Mutations in a minibinder against a Phormidium DUF488 family protein

The target was a DUF488 family protein from Phormidium, possibly a single domain of it.

Target sequence: MSLRIQTSCYSKVPPSPRAICISRGMPRGKQYKRYWPLAPGPWFKSVDQDEYRRRYFAQLNQLDPVEVLCDLFELTGQLDPILLCYEPPGQFCHRRLFAEWINAQCPSWEIPEMK

Starting binder sequence: NEEEEIERFIYIAEFFLSLLEFAKNSGSSKEELEKAFERLKEFIRRLLKNFPPGDVEFIERILEEKANQ

A model of the two together, with the target as the first chain:
Amino acid sequence: MSLRIQTSCYSKVPPSPRAICISRGMPRGKQYKRYWPLAPGPWFKSVDQDEYRRRYFAQLNQLDPVEVLCDLFELTGQLDPILLCYEPPGQFCHRRLFAEWINAQCPSWEIPEMK
Amino acid sequence: NEEEEIERFIYIAEFFLSLLEFAKNSGSSKEELEKAFERLKEFIRRLLKNFPPGDVEFIERILEEKANQ
């Protein structure tokens, strides 16, 4: 059984104990919990999708995935995290690249996009 | 209430069991797995610092039993 992490976007998920901002910015007037290690680097607006994938996975590969999962669990107060970015479902977003990265290391760990 | 506390404790135990499975899948040697297991115990103490010591020890014991499987 795995931690039930999900991904979503700010338009669907308001601030709450489970909601974690992993983008470089945050919606105006909203106070989300934030986890900086999963936010993309300053290059995020200046590269195409192929380079974005390469740089973001390089960034993730510097992290300990067990520590990341523990950090997220602690940050929510021991609830199921919802990782948030701006892009609506189906659009290219680093939140789905994080899901790929976790699943590649442990196939039983699925991080679905919230419906 | 007692029922809600039991459910929360079970959820936390299941979380650490899933992390142990993750660590086993990413480890390649006995030494790497032992290192990952010690790191998980450190995370248990950090995440459960406000929990009773008996509950923390119970979770650690379950993880040790599963690590030897």

All structures, and all verdicts on whether a mutation strengthened, weakened or maintained binding, came from computation rather than measurement.

Round 1 introduced F43S and I44V into the binder's second helix. Phe43 had rested against target Cys70, while Ile44 had no steady target contact. Predicted affinity was essentially unchanged, and the starting design remained the running best. Ser43 only grazed Cys70 and Val44 stayed clear of the target, suggesting that the aromatic ring at position 43 was dispensable.

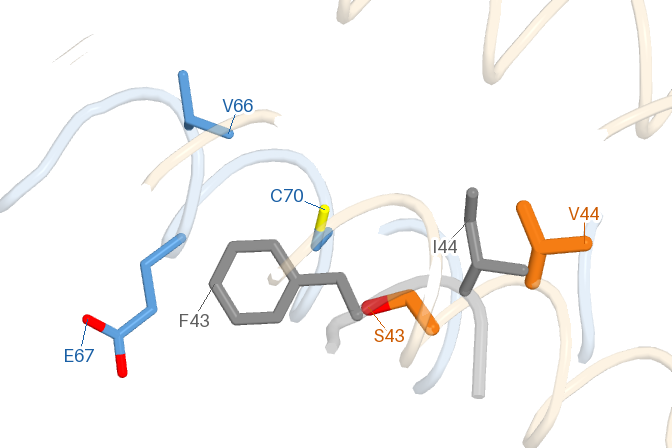
F43S and I44V near target Val66, Glu67 and Cys70, with old side chains in gray, new ones in orange and target residues in blue. Each close-up shows one of several predicted models, with close polar atoms joined by dashes; the text follows the consensus of the predictions, so the two can differ.

Round 2 tested R39W in the second helix, where Arg39 had formed a salt bridge with target Asp64. The variant came out far behind in the prediction and was dropped. No reliable bound structure emerged, but a bulky, uncharged ring plausibly fitted poorly beside this acidic residue.

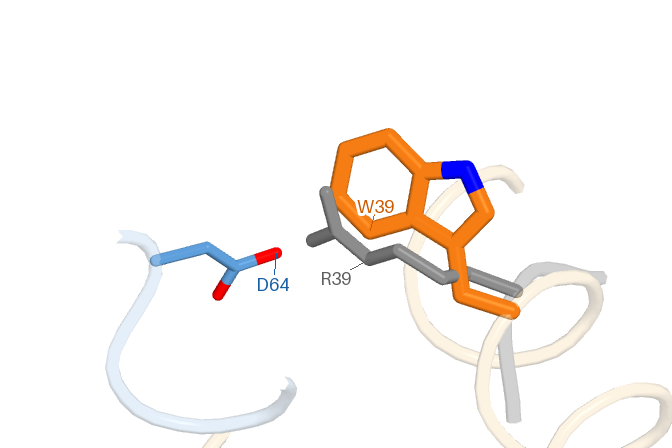
R39W near target Asp64, with the variant laid onto the earlier design's pose.

Round 3 combined S18Q and N25E in the first helix with L47V in the second. Ser18 had touched target Ser2, Asn25 had touched Cys106, and Leu47 had lain against Phe73 and Glu74. Predicted affinity was higher, and this became the running best. Gln18 reached further, adding contacts with target Leu3 and Trp109 and a hydrogen bond to the Leu3 backbone. Glu25 hydrogen-bonded to target Ser108, including its backbone, while Val47 met Phe73 and Gln78. The longer polar side chains may have anchored the binder to the target's loops, although no mutation was tested alone.

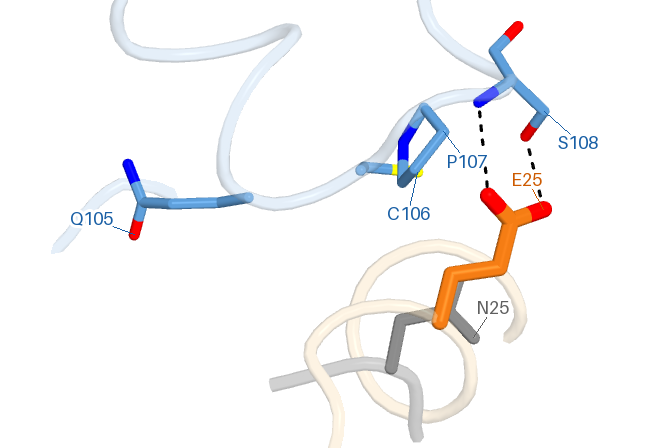
N25E beside target Gln105, Cys106, Pro107 and Ser108.

Round 4 placed E14D, E21I and S26F in the first helix. Glu14 had contacted target Met1, Glu21 had no regular partner, and Ser26 had brushed Gln105. Predicted affinity was much lower, and none of the mutations was kept. The complex could not be modelled with confidence. Crowding by the large ring at position 26 was one possible cause, inseparable from the other changes.

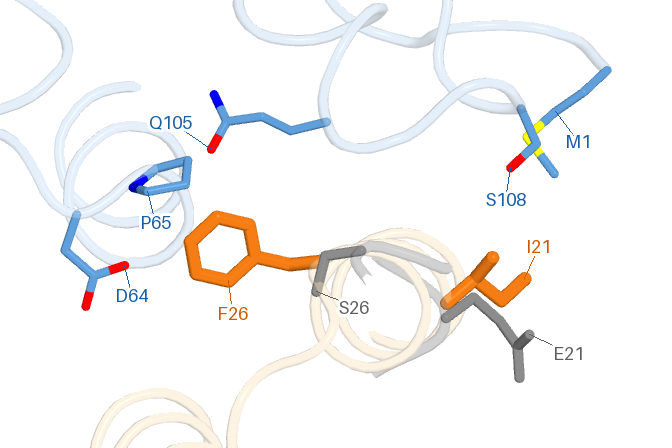
S26F and E21I with target Met1, Asp64, Pro65, Gln105 and Ser108.

Round 5 made the single mutation L40I in the second helix, where Leu40 had scarcely reached target Val66. The variant came out ahead in the prediction and became the running best. Ile40 sat against Val66, and binder Phe15 gained contact with target Leu69. As the two side chains are the same size, the earlier branching of isoleucine probably gave a better fit to this hydrophobic spot.

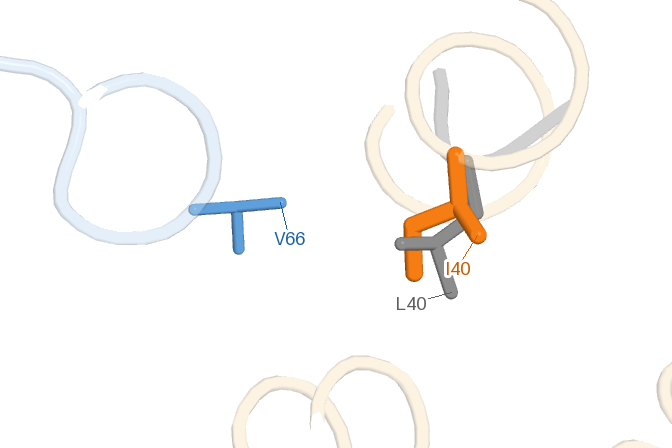
L40I next to target Val66.

Round 6 tested F22H in the first helix. Phe22 had occupied a largely hydrophobic pocket formed by target Pro65, Leu69, Ile102, Gln105, Cys106 and Trp109. Predicted affinity fell sharply, and Phe22 was retained. The variant had no dependable pose. Histidine is smaller and more polar, so it probably filled the pocket less well and buried nitrogens without hydrogen-bonding partners.

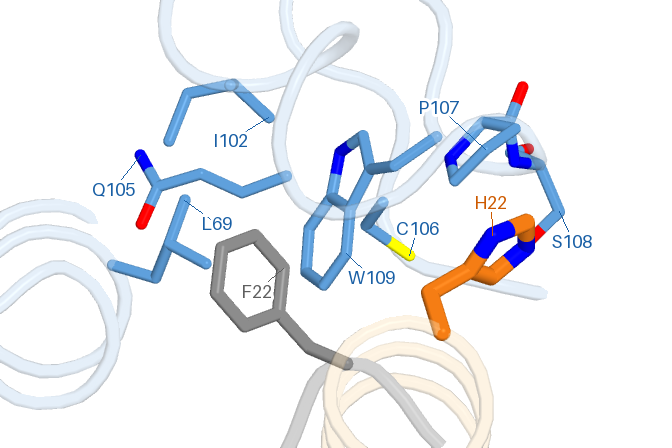
F22H among target Leu69, Ile102, Cys106 and Trp109, with the variant laid onto the earlier design's pose.

Round 7 paired Q18I with F43L. Gln18 had contacted target Ser2, Leu3 and Trp109 and bonded to the Leu3 backbone, while Phe43 by then lay across Val66, Glu67 and Cys70. The pair finished far behind the running best in the prediction and was discarded. Ile18 kept only Trp109, Leu43 had no stable contact, and binder Glu25 lost its bond to the target Ser108 backbone. An isoleucine side chain cannot hydrogen-bond, which may explain part of the loss.

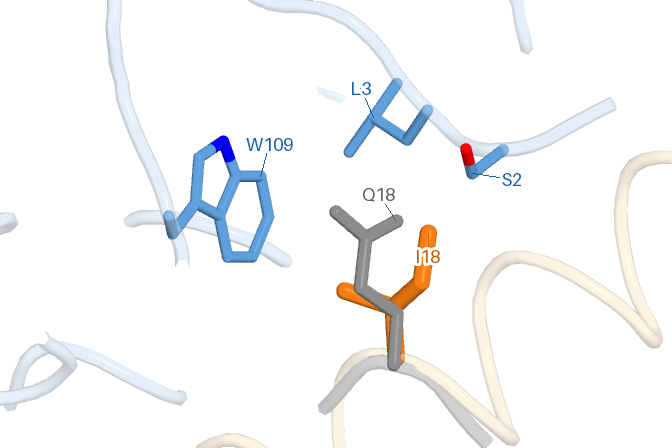
Q18I with target Ser2, Leu3 and Trp109.

Round 8 brought together E14F, E21R and F22Y. Glu14 had hydrogen-bonded to the backbone of target Met1, Glu21 had grazed Cys106, and Phe22 had filled its pocket. Predicted affinity was far lower, so the running best stood. No credible pose was obtained. A tyrosine hydroxyl might suit the hydrophobic pocket as poorly as histidine did, but either of the other mutations could have contributed.

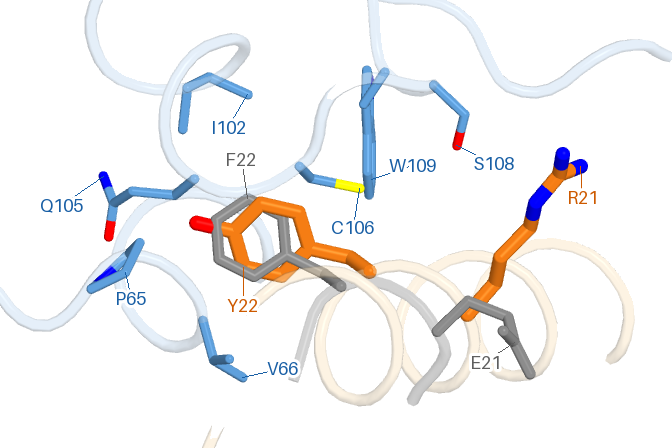
F22Y and E21R near target Pro65, Ile102, Cys106, Ser108 and Trp109.

Round 9 shortened side chains along the first helix with E14D, E25D and S26G. Glu14 had bonded to target Met1 and Glu25 to Ser108, while the Ser26 backbone had bonded to that of Gln105. The prediction put the variant about level with the running best, which was kept. Asp14 only brushed target Arg4, and Asp25 and Gly26 made no lasting contact, while binder Tyr11 shifted toward target Arg4 and Asp80. The lost bonds were therefore apparently expendable or compensated, and E14D alone was unlikely to explain round 4.

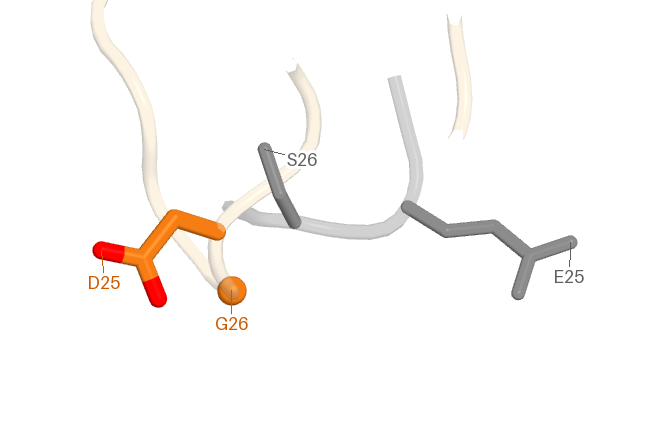
E25D and S26G, with the old binder laid onto the new pose and no target residue close enough to be drawn.

Round 10 combined R8Y with F22H, both in the first helix. Arg8 had hydrogen-bonded to target Gln78, and Phe22 had sat in the pocket beside Trp109. Predicted affinity was much lower, and both mutations were set aside. The binder could not be placed reliably. Because F22H had done the same alone, the round revealed little about position 8.

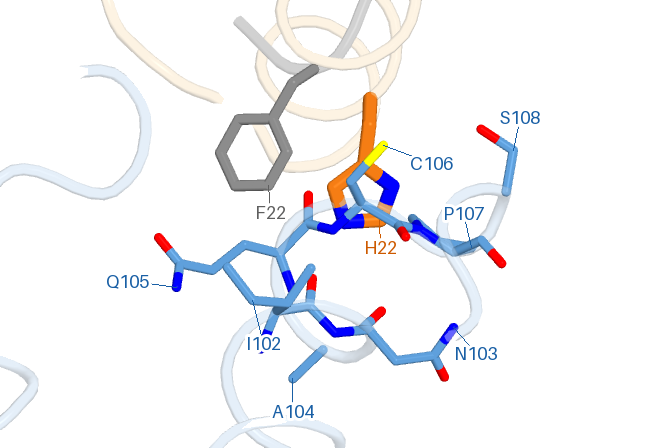
F22H near target Ile102, Gln105, Cys106 and Ser108, with the variant laid onto the earlier design's pose.

Round 11 tested L19V in the first helix, where Leu19 had touched target Val66, Leu69 and Trp109. This variant came out behind in the prediction and was not kept. Val19 retained Val66 and Trp109 but no longer reached Leu69. The shorter side chain probably left a gap in the hydrophobic center of the interface, and valine is also less favorable in a helix.

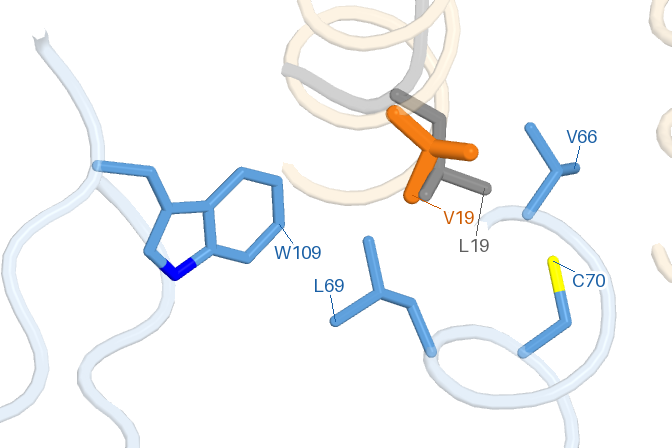
L19V with target Val66, Leu69, Cys70 and Trp109.

Round 12 paired F43S with I59L. Phe43 had covered target Val66, Glu67 and Cys70, whereas Ile59, in the third helix, had no steady target contact. Predicted affinity was much higher, making this the running best. Ser43 touched Cys70 and hydrogen-bonded to target Glu74, while Leu59 remained off the interface. Binder Phe16 reached target Phe73, Ala36 met target Val66, and Arg39 exchanged its salt bridges with target Asp64 and Glu67 for one with Asp71. Removing the ring may have let the second helix settle differently. However, F43S had brought no predicted gain alongside I44V, so I59L or the mutations adopted since may have mattered.

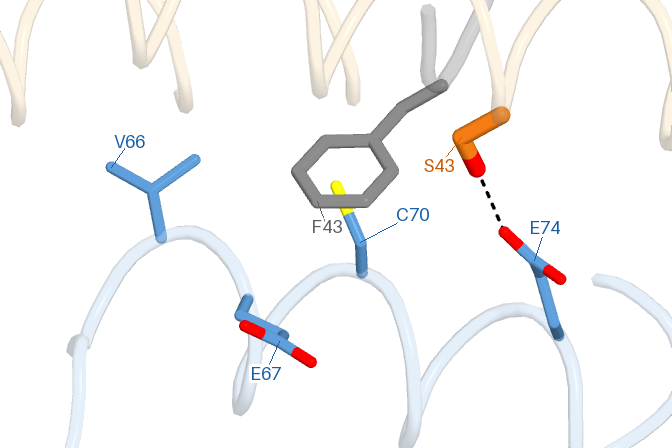
F43S beside target Val66, Glu67, Cys70 and Glu74.

Round 13 introduced I12L and S43A. Ile12, in the first helix, had lain against target Phe73 and Gln78, and Ser43 had touched Cys70 and bonded to Glu74. The variant trailed far behind in the prediction and was dropped. Leu12 kept the same partners, while Ala43 kept Cys70 but lacked the hydroxyl for Glu74. Binder Phe15 and Gln18 also lost their respective packing and hydrogen bond with target Leu3, and Phe16 left target Phe73. Both the missing hydroxyl and altered packing at position 12 were plausible causes.

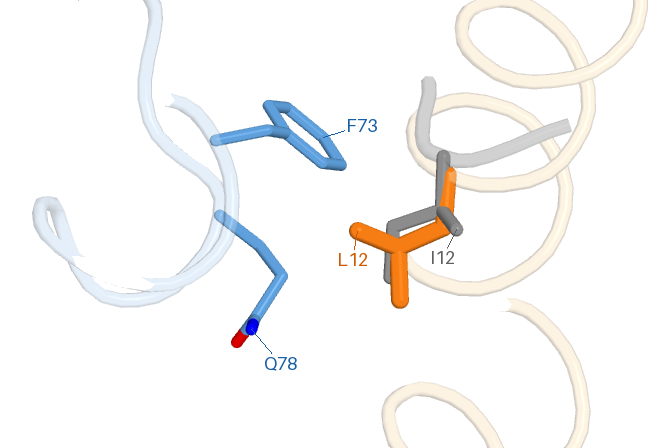
I12L with target Phe73 and Gln78.

Round 14 combined Y11L and S26E in the first helix. Tyr11 had contacted target Phe73 and Leu79 and hydrogen-bonded to Asp80, while Ser26 had rested on Gln105. Predicted affinity was lower, leaving the running best in place. Leu11 kept only Phe73, and Glu26 made glancing contact with Pro65 and Gln105. Leucine may have been too short to span the target's helix and the adjoining loop, though S26E could have shared the cost.

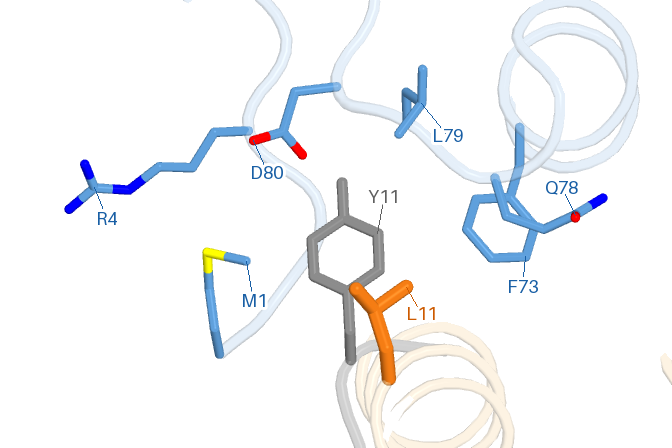
Y11L near target Phe73, Gln78, Leu79 and Asp80.

Round 15 applied F15L, L19M and I40W. Phe15 had touched target Leu3, Cys70 and Phe73, Leu19 had touched Val66 and Leu69, and Ile40 had met Val66. The prediction placed the variant far behind, and it was discarded. Leu15 moved to Phe73 and Gln78, Met19 to Leu69, Cys70 and Phe73, and Trp40 to Cys70. Binder Glu32 also approached the like-charged target Asp64. The changed shapes apparently disturbed the central packing, even though all the new residues were hydrophobic.

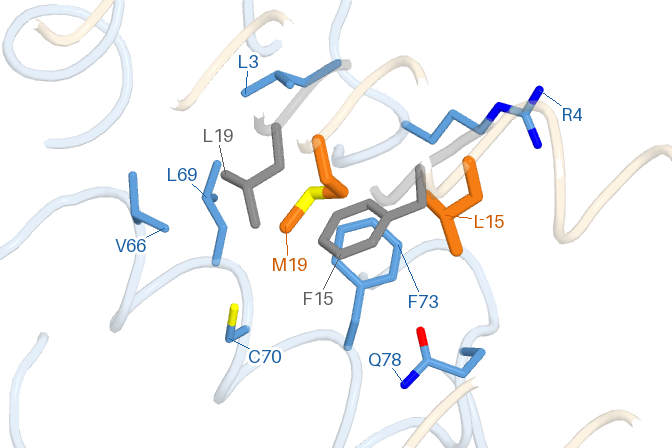
F15L and L19M among target Leu3, Val66, Leu69, Cys70, Phe73 and Gln78.

Round 16 tested Y11F alone. Tyr11 had packed against target Phe73 and Leu79 and bonded to Asp80. Predicted affinity was about the same, and tyrosine was retained. Phe11 lost the Asp80 hydrogen bonds but contacted target Arg4, Phe73, Leu79 and Asp80 and formed a backbone hydrogen bond with Arg4. Together with round 14, this suggested that the ring mattered more than the hydroxyl.

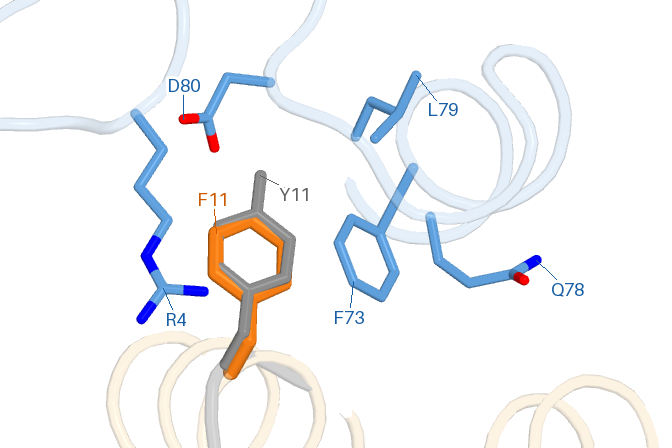
Y11F with target Arg4, Phe73, Leu79 and Asp80.

Round 17 made the mutation S26A, where Ser26 had leaned on target Gln105. The two designs were roughly even in the prediction, so the running best stayed. Ala26 preserved the contact, implying that a small side chain sufficed without a hydroxyl.

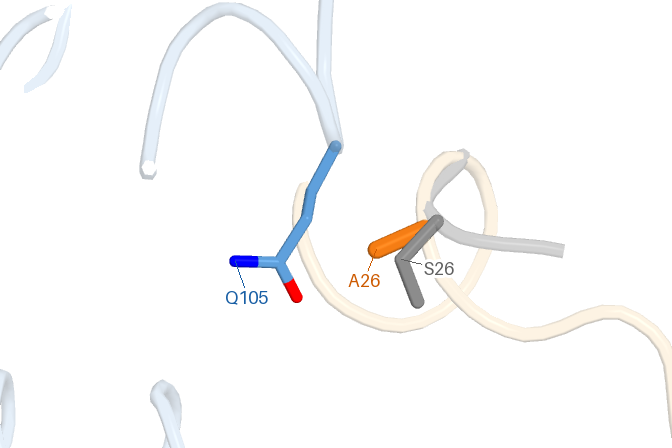
S26A next to target Gln105.

Round 18 tested F16Y in the first helix, where Phe16 had contacted target Phe73. Predicted affinity was effectively unchanged, and the mutation was not adopted. Tyr16 kept the aromatic contact, apparently with room for its hydroxyl. Binder Arg39 lost its salt bridge with target Asp71, suggesting that this pairing was not essential.

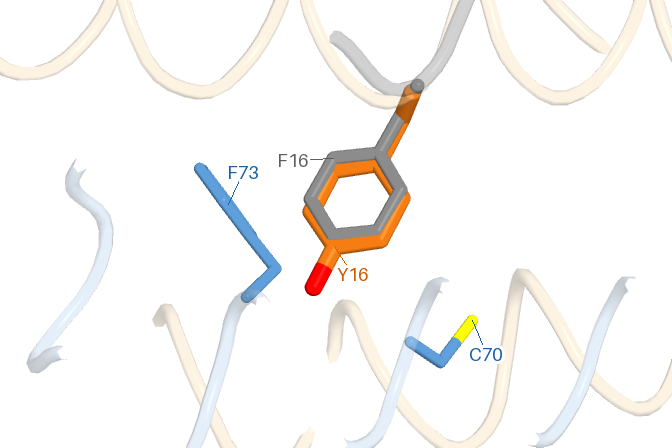
F16Y near target Cys70 and Phe73.

The best design overall was that of round 12, carrying S18Q, N25E, L40I, F43S, L47V and I59L. Its predicted affinity was much higher than that of the starting design, and its interface was modelled with confidence.

Final binder sequence: NEEEEIERFIYIAEFFLQLLEFAKESGSSKEELEKAFERIKESIRRVLKNFPPGDVEFLERILEEKANQ

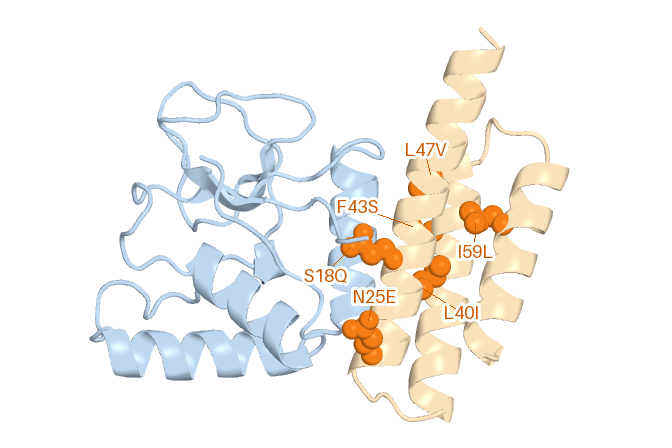
The whole final complex, with the target in pale blue, the binder in pale orange and side chains that differ from the start as orange spheres.

The predictions favored a closely fitted hydrophobic center. The clearest preferences, each from a single mutation, were phenylalanine at binder position 22 in the pocket lined by target Leu69, Ile102 and Trp109, leucine at 19 to reach target Leu69, and isoleucine at 40 against target Val66. Around target Phe73, the favored binder had Ile12, Phe15 and an aromatic ring at 11 and 16, where either phenylalanine or tyrosine served.

Around that center, the predictions favored Gln18 bonding to the target Leu3 backbone and Ser43 bonding to target Glu74, although both were changed only alongside other mutations. Binder Arg39 and Arg46 faced acidic residues on the target helix, with no fixed partner apparently required for Arg39. Small residues suited position 26, and the contacts of Glu14 and Glu25 seemed less critical. The changes to avoid, according to the predictions, were a polar ring at 22, valine at 19 and tryptophan at 39, and, less certainly, leucine at 11, large side chains at 26 or 40, and loss of hydrogen bonding at 18 or 43.